User: A phenylalanine, with a tyrosine nearby, stands out among the charged side chains at this site on the target, a bacterial response regulator receiver domain-containing protein. My starting design is an 81-residue minibinder.

Target: MPDRTLEQKEMAFERLYTGGSHNTIDEIVSWFSEQQNKSTMSYEVIPLLECNGWEFDKSGSLAHASGEFFRVEGIRVFNTQQREVKGGWDQPILTQVGYDGGILGLIRKRIDAVPHYLVEAKSEPGNYGITQISTSLQATFSNIKQAHKGDKTAFSDLFMEPENNGGTVVFKRWMSEDGGRLLNKRNLSMVVEVDSFDIETPARYHWVTLNQLIEINRTKDSIIAPHIRGILSAL

Starting design: SVVESILDIEDDIKHYMDNDNPKLGYKWFDALKKQEKKSKENGDTQAELDKKLMKIMTDFVSALDVADSVKSSAFDKMRKI

A model of the two together, with the target as the first chain:
């Protein structure tokens, strides 16, 4: 098996290298706090049977009438002698009918020679604090296809067809989702490098180095999303 | 490989890249990657590519603002490739 690629070797240096960043860690944390404070997303816990548009279908699964959300299905688990509950168990679990997967994408660009990665302050109702630092793109393949017919998901063309859109794939791996909550789900994790490509970014996006992401993940509680941490561990 | 052997260069060069000239290391990686792309387009043999990469690495070490003994140690490691 050949040794590491030049991309892998540079990323190994990036993990250890503290200098040359466009912004400081303090500036990145301030940016994140501002985005979190601007977020108006909120939730309240309601009885499950009061969820508008959701019903138990003929199979006994909880589903939204649109068919566009994850479903809640029951599974029966067998042969659990290596687990805390040895006689098997039943559990509800999130499933997705038909298409299984999506993209977790990070854009990489050199700013004044130094590789940087574009992150998003992304709000999800289930995130601790609702807003967390996540990838440049987080979308199911289903959502990307629907955006093709209407409003585009930001950067989707770059990750779907990198070479046609000024990008070079420097990392690509299928990575598993949380199997305790999601049935047999994975996402394609990608890092796509762009050269002097000028990317117009809204305020919810920020350029950070790999060292800065690792340091924030090591030193700041609960602000780095799980979706980006898998990529960080593999780089 | 030639690139892998340079990653074993003296801790002083690594320290220099980390503290004093972070951009020089990244420019070096960028130059190596561009040479790989150019060599594939030109149909270079692996031996021709290795020679061109060695030249880029030699120029990088020569340009470092570090003691001559550190440069000599790095050149010695490169010759063992």

How should I read the effect of each change to the binder?

Advisor: Every structure and outcome here is computed, with no experiment to confirm it. Each variant is made from the best design so far and compared with it.

User: Take V to L at position 3, E to N at 4, E to A at 10 and Y to F at 26. Binder V3 touches target L6, E4 lies against target D3, and position 10 has no steady contact. Y26 rests on target E10, E14, Y17, V114 and P115. Is the set expected to enhance or reduce affinity?

Advisor: It is expected to enhance it, so all four changes carry forward. F26 adds target F13, A113 and a backbone hydrogen bond to R110. N4 removes a like-charge pairing, while L3 and A10 make no steady contact. Better aromatic packing and less repulsion may both help, but no change is isolated.

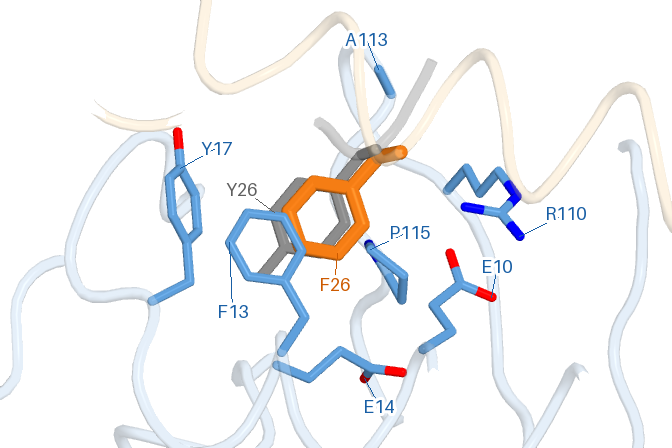
Y to F at position 26, with the old side chain gray, the new one orange, and target residues including F13, Y17 and R110 blue. These views use one predicted model apiece and draw its polar contacts as dashes; the text counts only contacts that most of the models share.

User: Binder L32 touches target L6. If built, would a variant with L to F at position 32 beat the best design so far?

Advisor: Probably not; it is predicted to fall short. The ring still meets target L6 and finds no other partner, so its bulk may just fit less comfortably.

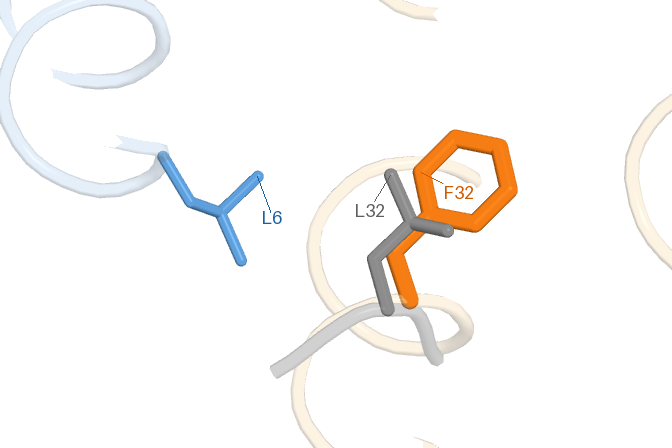
L to F at position 32, beside target L6.

User: Binder D30 forms a salt bridge with target R110. Does D to R at position 30 make predicted binding tighter or looser?

Advisor: Looser, in the prediction. R30 bridges to target D195 but puts a positive charge beside R110. The new pairing apparently fails to repay turning an attraction into a repulsion.

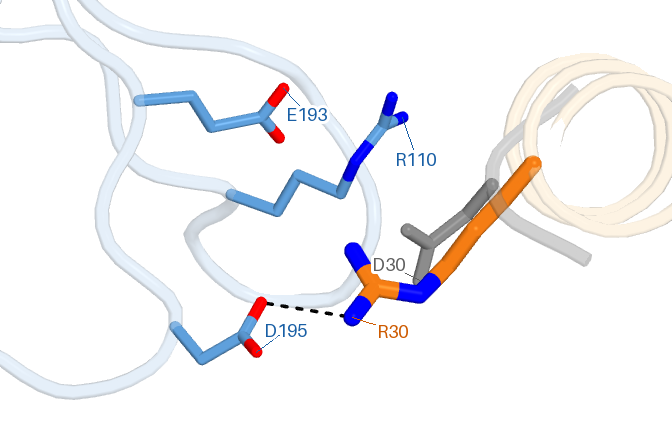
D to R at position 30, with target R110, E193 and D195.

User: Binder F29 lies against target L6, K9, E10 and F13. Label F to I at position 29 as a gain, a loss or neutral for binding.

Advisor: A predicted loss. Isoleucine keeps target L6 and E10 but loses K9 and F13, suggesting that hydrophobicity without the ring's reach is insufficient.

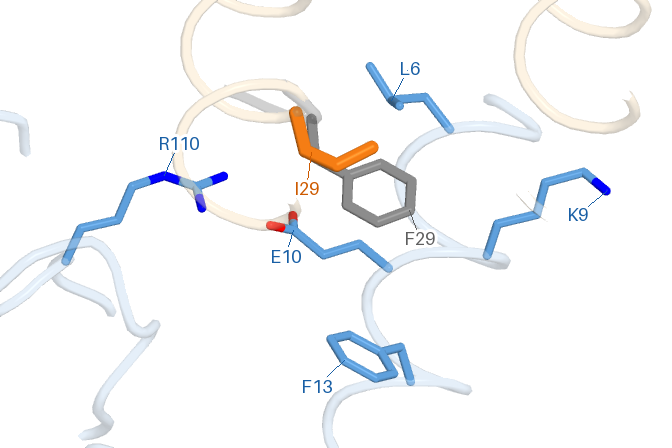
F to I at position 29, with target L6, K9, E10 and F13.

User: Is F to V at position 29, replacing that same ring, expected to raise or lower affinity?

Advisor: It is expected to lower it. Valine also retains only target L6 and E10. Like isoleucine, it branches near the backbone, which may also suit this helix poorly.

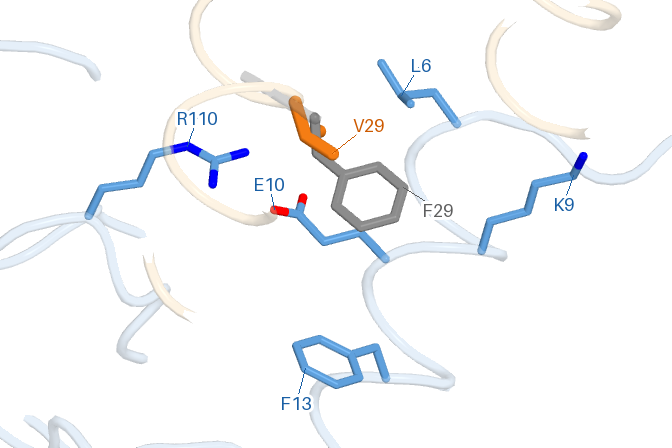
F to V at position 29, with target L6, K9, E10 and F13.

User: Binder L7 rests on target L6 and K9. Would L to M at position 7 outdo the best design so far?

Advisor: Probably not; they are predicted to be about even, so leucine stays. Methionine keeps both partners and seems to offer comparable hydrophobic cover.

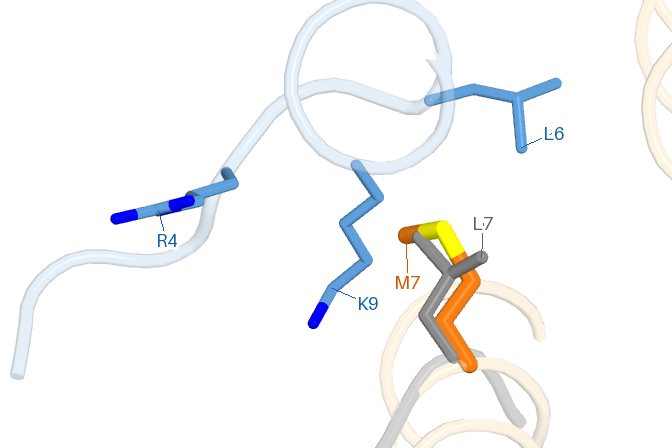
L to M at position 7, with target R4, L6 and K9.

User: Binder E36 only grazes target L6. With E to L at position 36, is the modelled binding tighter or looser?

Advisor: It is modelled as tighter, and L36 carries forward. Leucine also just grazes target L6, so its contacts don't explain the gain. Removing a charge near that hydrophobic residue might help. Elsewhere, binder M17 picks up target F13.

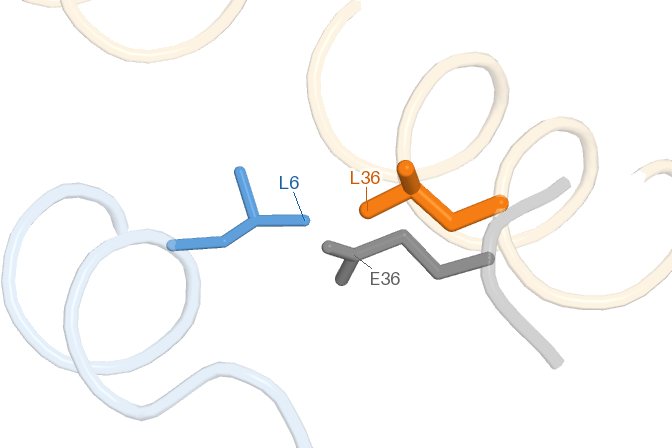
E to L at position 36, near target L6.

User: Back to binder L32, which touches target L6. Is L to Y at position 32 a gain, a loss or neutral?

Advisor: A predicted loss. Tyrosine keeps the contact, as phenylalanine does. Since both fall short, this spot probably accommodates leucine better than a large, flat ring.

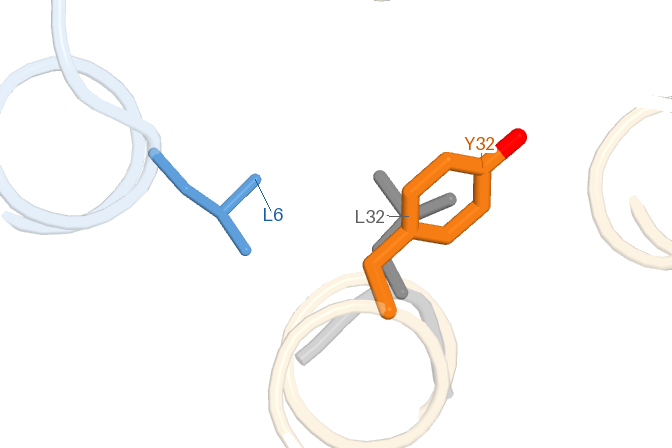
L to Y at position 32, beside target L6.

User: Now combine D to R at position 11, D to T at 18, G to F at 25 and F to M at 26. Binder D11 bridges to target K9, D18 touches target F13, and G25 brushes it. F26 nestles among target E10, F13, E14, Y17, A113, V114 and P115. Is affinity expected to rise or fall?

Advisor: It is expected to fall sharply. R11 confronts target K9 with a like charge, T18 loses contact, and M26 gives up target E10, F13 and A113. F25 does settle against target F13. Charge reversal and loss of the ring at 26 are plausible causes, though their shares can't be separated.

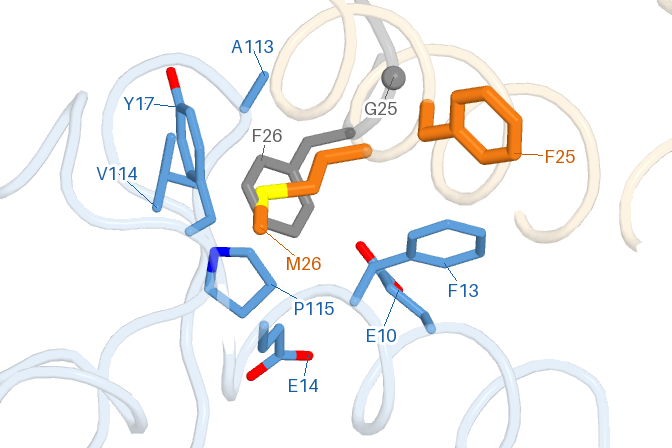
F to M at position 26 and G to F at 25, with target residues including F13, Y17 and V114.

User: Would A in place of the ring that spans target L6, K9, E10 and F13, that is, F to A at position 29, beat the best design so far?

Advisor: Probably not; its predicted binding is weaker. Alanine reaches only target E10, and binder K33 loses its salt bridge to that residue. All three smaller replacements lose target K9 and F13, which suggests those contacts matter.

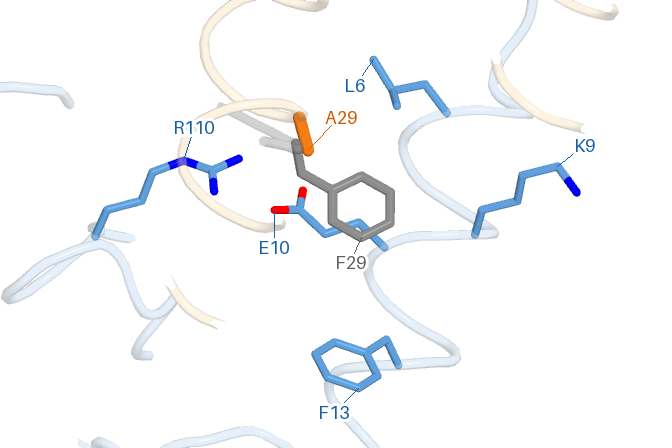
F to A at position 29, with target L6, K9, E10 and F13.

User: Binder L3 has no lasting contact with the target. Does L to F at position 3 tighten or loosen predicted binding?

Advisor: It is predicted to loosen it. F3 reaches target L6, but binder L7 loses that contact, and binder D30 sits near the like charges of target E193 and D195. The ring may displace useful packing instead of adding to it.

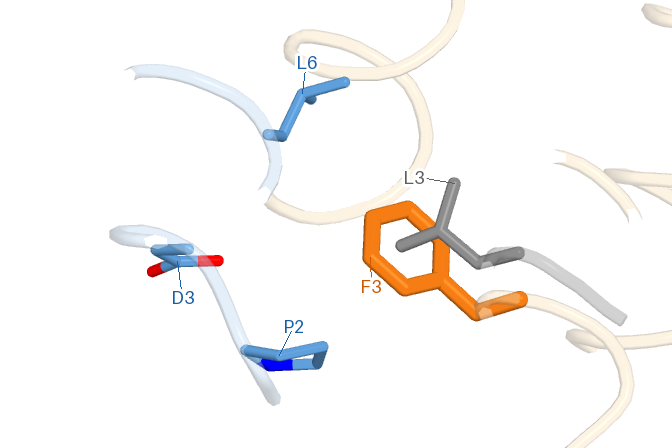
L to F at position 3, with target P2, D3 and L6.

User: Binder P22 leans on target Y17. How would you label P to L at position 22: gain, loss or neutral?

Advisor: A large predicted gain, and L22 carries forward. Leucine touches target F13 and L16 as well as Y17. Binder A10 and K14 also gain target F13, though a few contacts lapse, including that of binder L32 with target L6. Leucine probably fills this hydrophobic patch more fully, and replacing proline may also let the helix adjust.

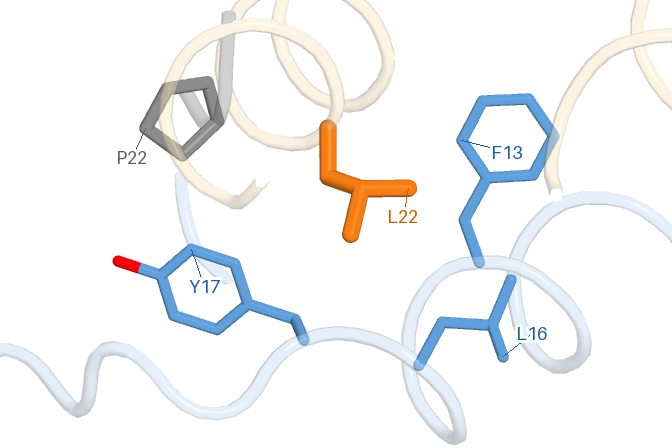
P to L at position 22, with target F13, L16 and Y17.

User: Consider D to N at position 8, M to L at 17, W to F at 28 and D to N at 50. Binder D8 bridges to target K9, M17 touches target F13, and the other two have no steady contact. Is this expected to enhance or reduce affinity?

Advisor: It is expected to do neither, so none is kept. N8 loses the salt bridge, L17 keeps target F13, and F28 and N50 stay off the interface. The bridge may be dispensable because binder D11 also pairs with target K9, although opposing effects could be cancelling.

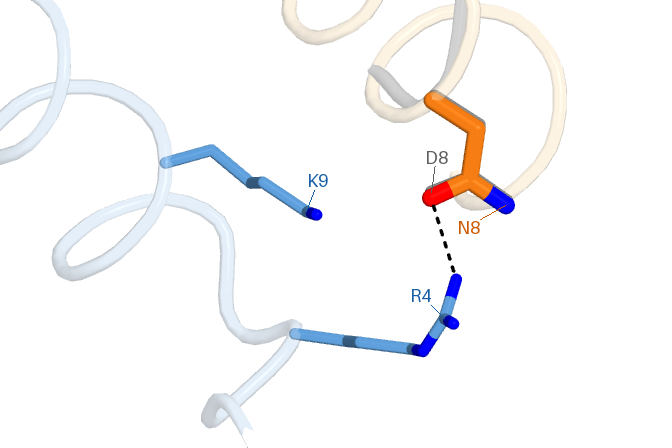
D to N at position 8, with target R4 and K9.

User: Binder F26 now contacts target E10, F13, E14, Y17, V114 and P115. Would F to R at position 26 beat the best design so far?

Advisor: Probably not; it is predicted to fall far short. Arginine keeps only target E14 and Y17, and the backbone hydrogen bond to R110 disappears. Binder K23 also loses target D112 and V114. Despite the glutamates around it, this pocket seems to prefer a nonpolar ring to a positive charge.

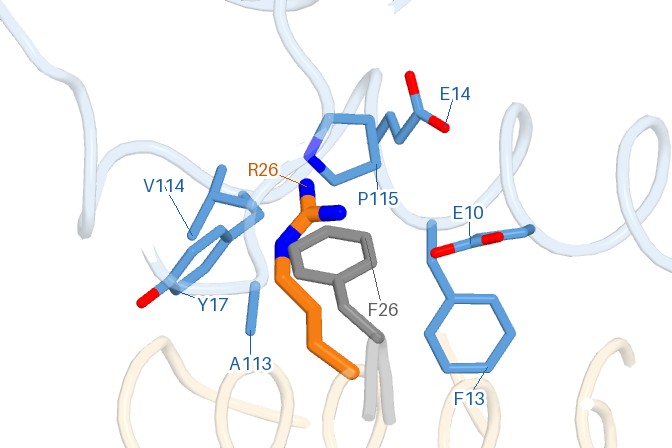
F to R at position 26, with target residues including F13, E14, Y17 and P115.

User: Binder N19 touches target Y17 and hydrogen-bonds to the side chain and backbone of target T18. Is N to D at position 19 predicted to give tighter or looser binding?

Advisor: Neither; predicted binding is about the same, and asparagine stays. Aspartate keeps those contacts and adds a hydrogen bond to the backbone of target G19. The cost of taking water away from a charged group may offset that bond.

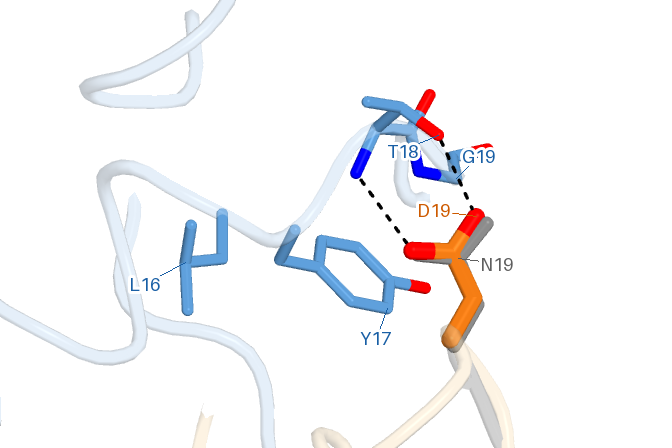
N to D at position 19, with target Y17, T18 and G19.

User: Take N to T at position 19, K to I at 23, F to V at 26 and K to E at 27. Binder N19 and F26 have the contacts just described, K23 bridges to target D112 and touches V114, and K27 rests on target A113. Gain, loss or neutral?

Advisor: A large predicted loss. V26 keeps only target Y17 and V114, while I23 trades its partners for target Y17. T19 loses the bond to the backbone of target T18, and E27 scarcely reaches target A113. An underfilled pocket would fit the other replacements of F26, but any of the four changes could contribute.

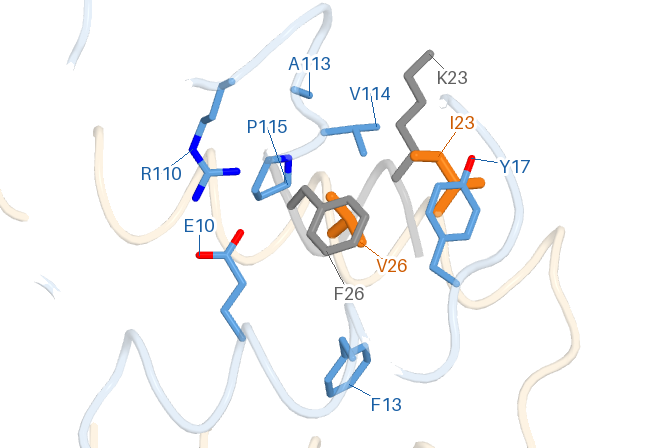
F to V at position 26 and K to I at 23, with target residues including F13, Y17 and V114.

User: Which design comes out best overall?

Advisor: The one carrying L3, N4, A10, L22, F26 and L36, which is predicted to bind far better than the start and has a confidently modelled interface.

Its sequence: SVLNSILDIADDIKHYMDNDNLKLGFKWFDALKKQLKKSKENGDTQAELDKKLMKIMTDFVSALDVADSVKSSAFDKMRKI

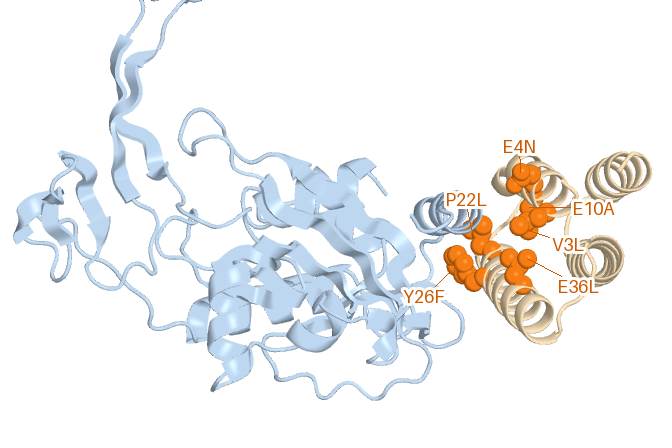
The whole final complex, with the target pale blue, the binder pale orange, and side chains that differ from the start as orange spheres.

User: What does this target want from a binder?

Advisor: The predictions favor hydrophobic cover around target F13 and Y17: leucine at binder position 22, phenylalanine at 26 reaching target V114 and P115, and phenylalanine at 29 spanning target L6 to F13. Near target L6, they favor leucine at binder positions 32 and 36, and accept leucine or methionine at 7.

Around that core, they favor matched charges, most clearly binder D30 with target R110. Binder D11 with target K9 and binder K23 with target D112 fit too, though neither is changed alone. Asparagine or aspartate at 19 supplies hydrogen bonds to target T18.

They disfavor giving up the rings at 26 and 29, adding rings at 3 or 32, and placing arginine at 30. An extra contact does not by itself make a better design.